# Designing a minibinder against a nitrite reductase small subunit

The target was the nitrite reductase [NAD(P)H] small subunit from a hydrothermal vent metagenome.

Target sequence: MKWYKVCNQADLTIKTSMKVAAGELTIAVFHLTDGRFMAVEDRCPHKDGPLSDGIITGSTVTCPLHNWRINLINGEALPPDCGCVKTFKTKVKEDMVWVEL

Starting binder: GIRRRVRRALRRVRRAIRRVDRVFDELSDVSGELFDQYKEQFRVLKAEYRRIKRKFYDGDNNEDELRRFARLLRQLRRKLRYALIFLRRNYQ

All structures and changes in binding described here were computed predictions, and none was checked by experiment.

## Round 1: R78->S and F86->R

Swapping R78->S and F86->R in the binder's third helix ranked lower than the start, which remained the working design. R78 had formed a salt bridge with target D53, though close to the like charge of target K19; serine offered D53 only a hydrogen bond. At position 86, the ring's contact with target N67 gave way to an arginine lying against target P64 and bonding to its backbone. The lost charge pair was a plausible cost, but the swaps could not be separated.

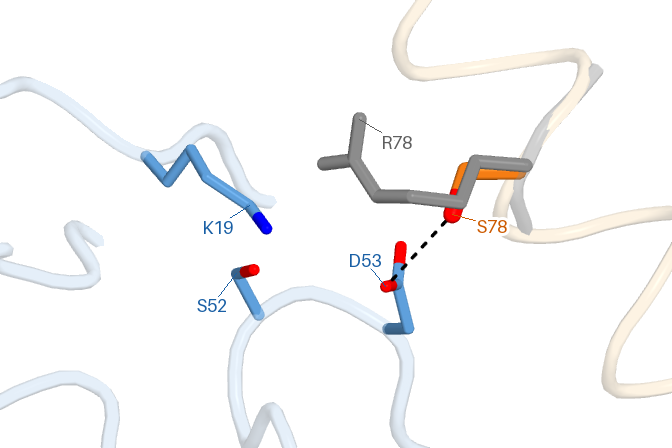
R78->S beside target K19, S52 and D53, with the old side chain in gray, the new one in orange and target residues in blue. Only one of the repeated predictions is pictured each time, with dashes for its possible hydrogen bonds; only those that persist from model to model count as bonds in the text.

## Round 2: Y82->F and F86->Y

With Y82->F and F86->Y, predicted binding was greatly reduced, and no reliable complex emerged. Binder Y82 had nestled among the target loop residues P50, D53, P64 and L65, with F86 a helical turn away at target N67. The swaps merely took a hydroxyl from one ring and added one to the other, suggesting that this patch was sensitive to small changes in shape or polarity.

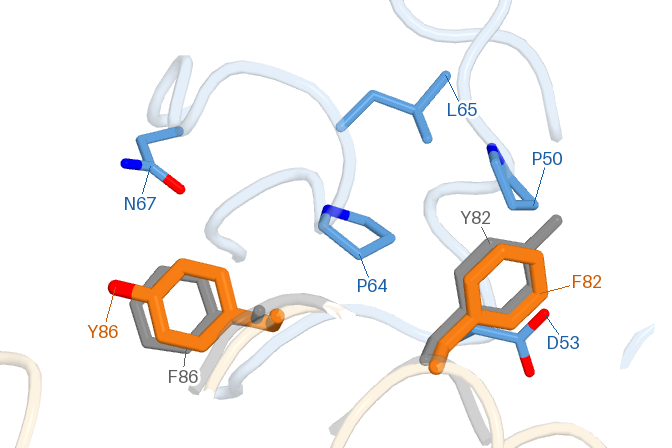
Y82->F and F86->Y with target P50, D53, P64, L65 and N67.

## Round 3: K79->E and R89->I

The pair K79->E and R89->I ranked far lower, and the binder's placement became uncertain. K79 had donated a hydrogen bond to the backbone of target S17 while resting against target D53, and binder R89 had bonded to the backbone of target L65. Neither replacement side chain could act as a donor, and glutamate probably also faced repulsion from D53.

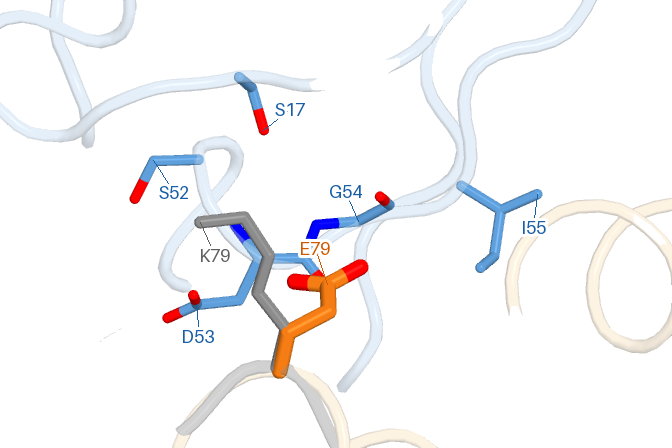
K79->E, laid onto the earlier design's pose, with target S17, S52, D53, G54 and I55.

## Round 4: Y38->W and Y82->E

Predicted binding was sharply reduced by Y38->W together with Y82->E. Y38, in the binder's second helix, had leaned on target I55, where tryptophan may have been too bulky. At position 82, an acid replaced the ring lying between target prolines and beside D53, an unpromising setting for negative charge. Without a trustworthy model of the complex, both explanations remained inferences.

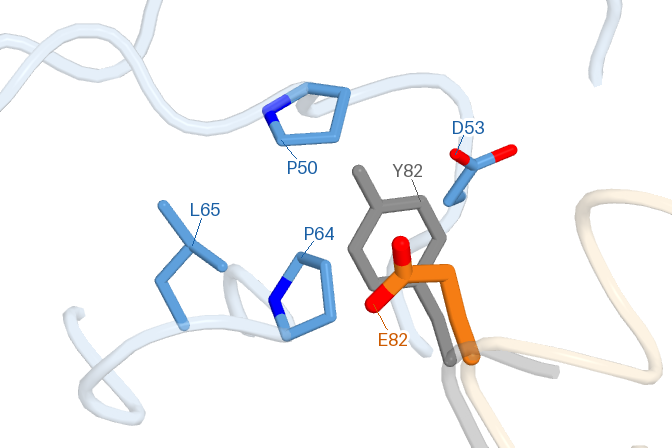
Y82->E with target P50, D53, P64 and L65.

## Round 5: Q41->R and R51->H

Combining Q41->R with R51->H ranked far below the working design and left the binding mode unresolved. Binder Q41 had hydrogen-bonded to the backbone of target K15 and touched target I55, while binder R51 had reached target T13. Arginine at 41 may have crowded a snug site and brought positive charge too near K15; histidine at 51 had less reach than arginine.

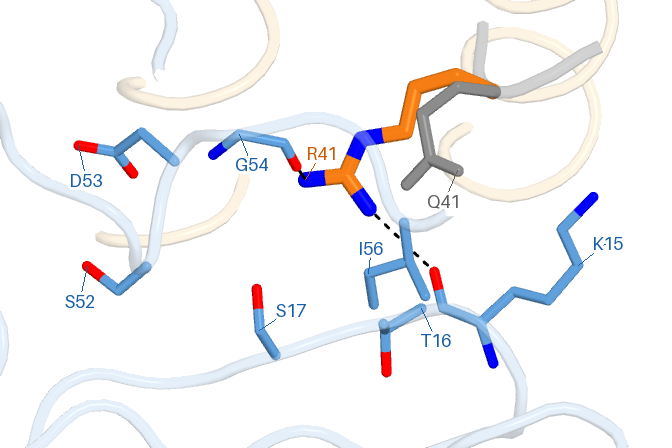
Q41->R with target K15, T16, S17, S52, D53, G54 and I56.

## Round 6: R51->Y and Y82->Q

R51->Y with Y82->Q greatly reduced predicted binding, and again the binder could not be placed with confidence. The first swap put a rigid ring where a flexible chain had met target T13. The second removed the aromatic face lying against target P50, P64 and L65. Phenylalanine, glutamate and glutamine at 82 had now all accompanied an uncertain pose, which pointed toward tyrosine specifically, although each came with another swap.

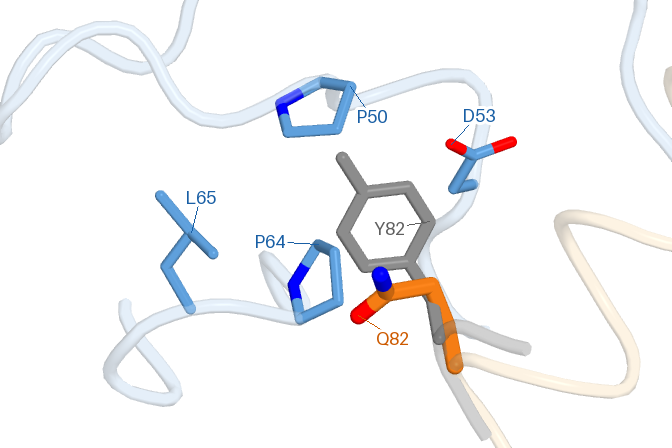
Y82->Q with target P50, D53, P64 and L65.

## Round 7: Q37->E and V44->A

The variant carrying Q37->E and V44->A ranked lower. Binder E37 stayed against target T57 but traded glutamine's hydrogen bond there for a salt bridge with target K15. Binder V44 had sat against K15, whereas alanine only grazed target residues T13 to T16. Even with new contacts from binder L34, E40 and Q41, the added charge pair apparently did not make up for what was lost.

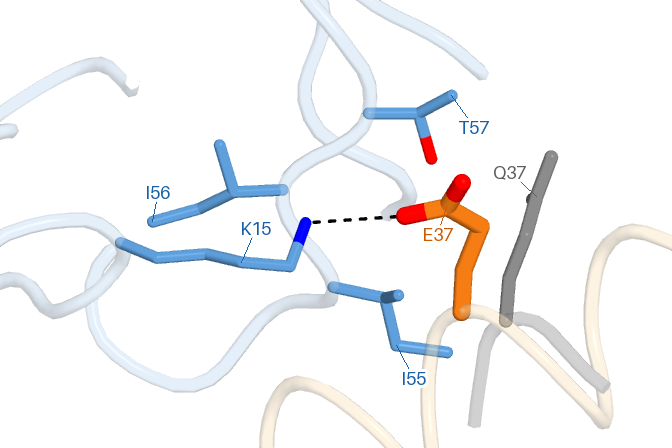
Q37->E with target K15, I55, I56 and T57.

## Round 8: Q75->M and F86->V

After Q75->M and F86->V, predicted binding was much reduced. Binder Q75 had hydrogen-bonded to the backbone of target K19; methionine gave up that bond and settled against target M18. The smaller valine at 86 touched target P64 instead of N67. Binder Y38 and K79 gained hydrogen bonds, but the loss of the amide, the ring or both seemed to matter more.

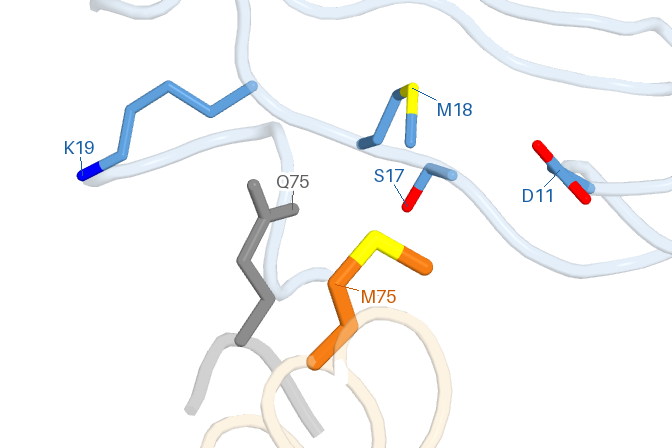
Q75->M with target D11, S17, M18 and K19.

## Round 9: Q37->H and R51->I

Introducing Q37->H and R51->I ranked the binder far lower. Histidine still lay against target T57 but lacked glutamine's hydrogen bond, and isoleucine made no lasting contact where arginine had reached target T13. Both swaps thinned the second helix's contacts, though such modest losses did not clearly explain so large a drop.

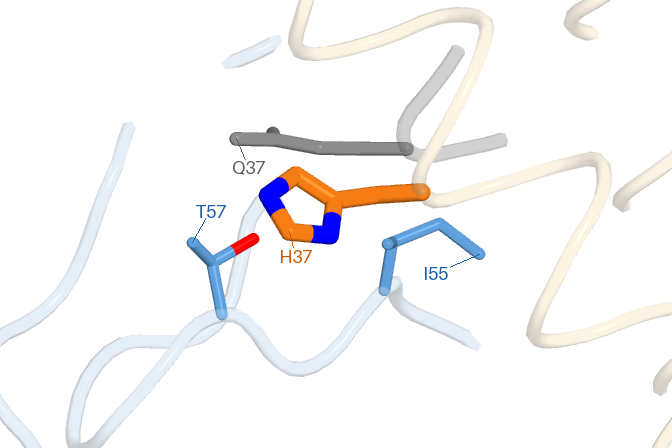
Q37->H with target I55 and T57.

## Round 10: L45->N and A70->L

With L45->N and A70->L, predicted binding was improved, and this variant became the working design. Neither position, in the second and third helices respectively, contacted the target consistently before or after.

The differences lay elsewhere. Binder Y38 gained a hydrogen bond to target N67, and binder Q41 one to the backbone of target I56. Binder Q75 moved its backbone bond from target K19 to S17, and binder R89 lost its bond to target L65. The swaps may have adjusted how the helices sat together, but the contacts did not establish a cause.

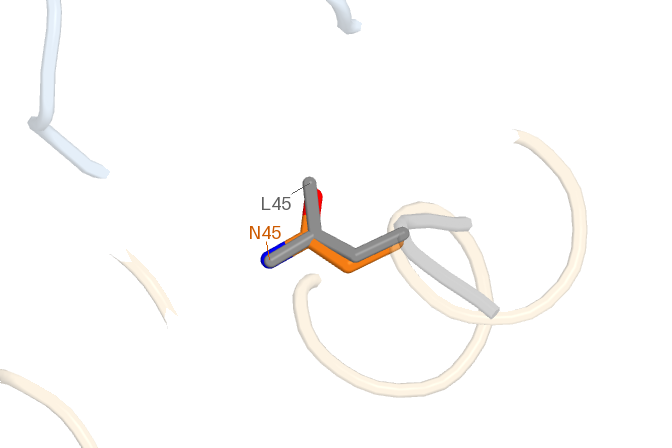
L45->N, with no target residue close enough to be drawn.

## Round 11: E40->K and K79->R

E40->K plus K79->R ranked far below the new working design. Binder E40 had only brushed target K15, and lysine made no persistent contact. Arginine at 79 kept the contacts with target S17 and D53 and added a bond to the S17 backbone, while binder Y38 and R51 lost contacts. Reversing the charge near K15 was a possible cause, although the bulkier arginine could not be excluded.

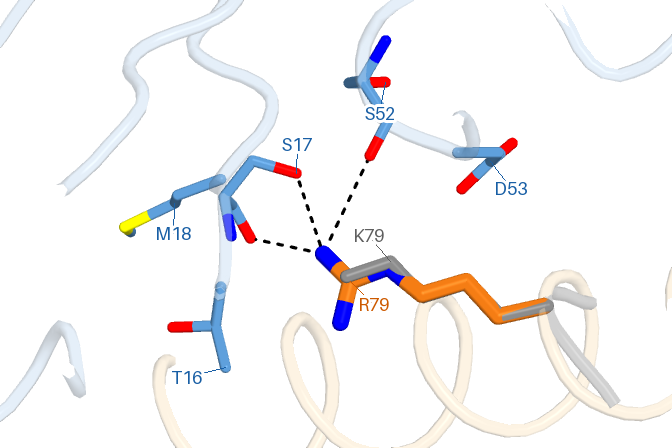
K79->R with target T16, S17, M18, S52 and D53.

## Round 12: K79->E and R89->H

Predicted binding was heavily reduced with K79->E and R89->H, and no dependable pose was found. Binder R89 was only just touching target L65 in the working design, whereas binder K79 bonded to target S17 and lay against D53. Together with round 3, this made an acid beside D53 the likelier problem, though R89 had been replaced both times.

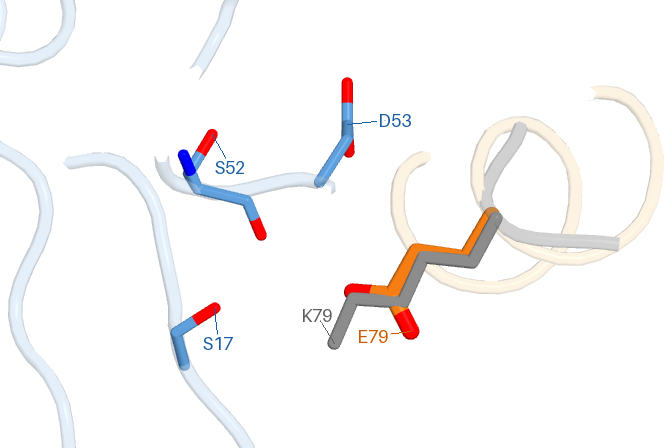
K79->E with target S17, S52 and D53.

## Round 13: L72->N and R78->H

The swaps L72->N and R78->H ranked far lower. Binder position 72 remained on the fringe of target D11 with either side chain. Histidine at 78, shorter and mostly neutral, lost the salt bridge and scarcely reached target D53, and binder K55 lost its salt bridge with D11. As in round 1, removing the charge at 78 coincided with a drop, despite relieving the like-charge approach to target K19.

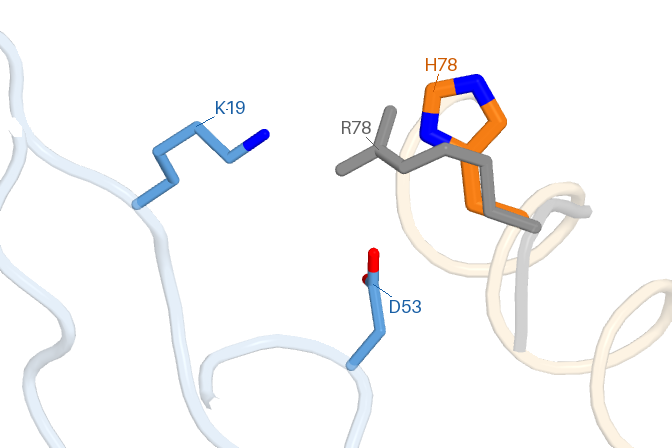
R78->H with target K19 and D53.

## Round 14: L34->M and E48->R

Pairing L34->M with E48->R greatly reduced predicted binding. Binder position 34 shifted its contact from target N67 to T62. Arginine at 48 abandoned glutamate's hydrogen bond to target T13, instead lying along target T16 and bonding to the S17 backbone. Binder Q75 moved from that backbone to target K19, so the long, positive newcomer may have disturbed its neighbors.

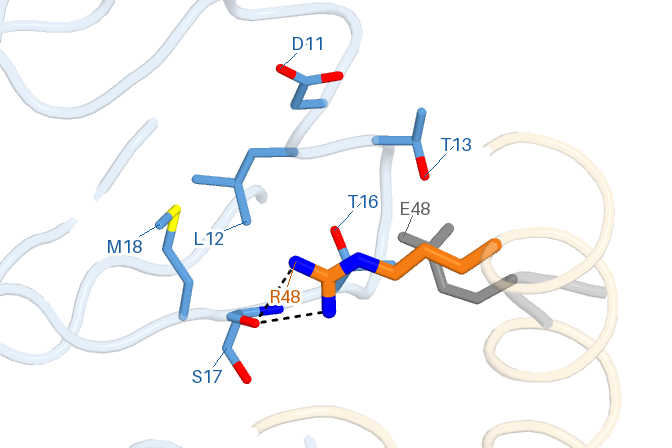
E48->R with target D11, L12, T13, T16, S17 and M18.

## Round 15: R68->Y and R78->K

Predicted binding was essentially unchanged by R68->Y and R78->K, and the swaps were not kept. Tyrosine at 68 gave up the salt bridge with target D11 but spread across target C7, D11 and M18 and bonded to the D11 backbone, perhaps an even trade. Lysine at 78 preserved the salt bridge with target D53. Set against serine and histidine, this suggested that positive charge mattered there more than arginine itself.

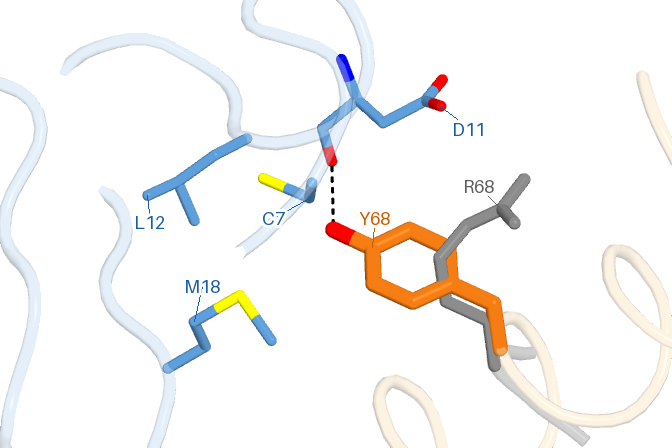
R68->Y with target C7, D11, L12 and M18.

## Round 16: Y38->A and Y91->F

The design with Y38->A and Y91->F ranked far higher and became the working design. Binder Y38 had rested on target I55 and hydrogen-bonded to target N67; alanine only skimmed I55. Position 91, near the end of the third helix, had no regular target contact with either ring.

Binder L72 now met target D11, and binder Q75 lay against target M18 and returned its backbone bond from S17 to K19. Binder L34 and K55 lost contacts. Removing bulk at 38 may have let the helices seat better, consistent with the tryptophan result in round 4, but a contribution from F91 could not be ruled out.

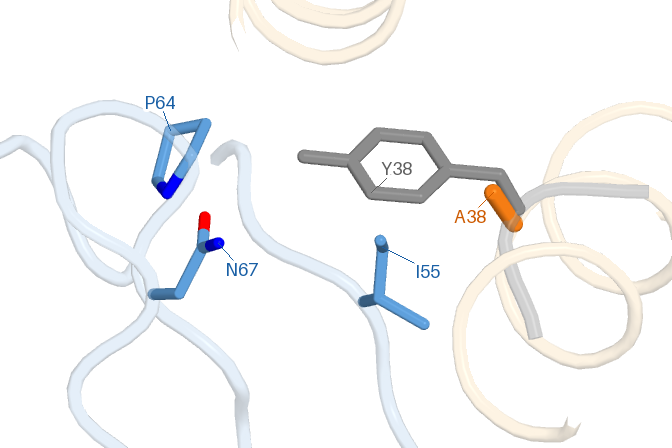
Y38->A with target I55, P64 and N67.

## Round 17: E48->N and Q75->N

E48->N with Q75->N left predicted binding about the same, so the working design stood. Asparagine at 48 lost the hydrogen bond to target T13, suggesting that this bond was dispensable. Asparagine at 75 still touched target M18 and bonded to the backbone of target S17 instead of K19. Unlike methionine in round 8, the shorter amide thus kept a link to this strand's backbone.

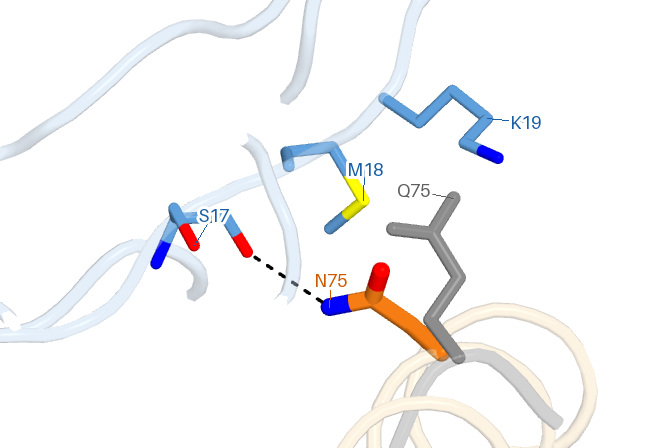
Q75->N with target S17, M18 and K19.

## The final design and what the target favored

The best design came from round 16 and carried Y38->A, L45->N, A70->L and Y91->F. It ranked far higher than the start, with a confidently predicted interface.

Final binder: GIRRRVRRALRRVRRAIRRVDRVFDELSDVSGELFDQAKEQFRVNKAEYRRIKRKFYDGDNNEDELRRFLRLLRQLRRKLRYALIFLRRNFQ

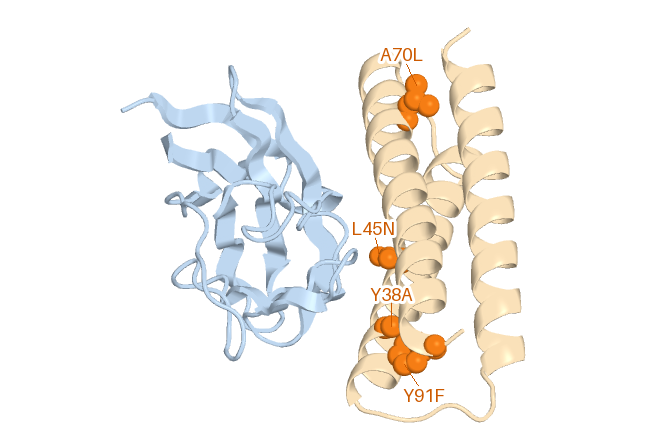
The whole final complex, with the target in pale blue, the binder in pale orange and side chains that differ from the start as orange spheres.

Since every round paired two swaps, preferences at single positions remained inferences. On the binder's third helix, the predictions favored tyrosine at 82 against target P50, D53, P64 and L65, and phenylalanine at 86, which ended up against target I55 and P64. Target D53 was best served by arginine or lysine at 78 and lysine at 79, both forming salt bridges in the final model. An amide suited position 75, along the backbone of target S17 to K19, and either arginine or tyrosine suited 68, at target D11. Binder R89 and N90 added hydrogen bonds to target L65, H66 and N67.

On the second helix, the predictions favored keeping Q37 at target T57, Q41 at the backbone of target K15 and I56, V44 against K15 and R51 at target T13, along with a small side chain at 38.

The predictions argued against acids facing target D53, loss of the charge at 78, replacement of Y82 or F86, and new positive charges at binder positions 40, 41 or 48. Extra hydrogen bonds alone were a poor guide: both gains in predicted binding came from trimming an interface side chain or changing positions outside the interface, with the central contact residues left in place.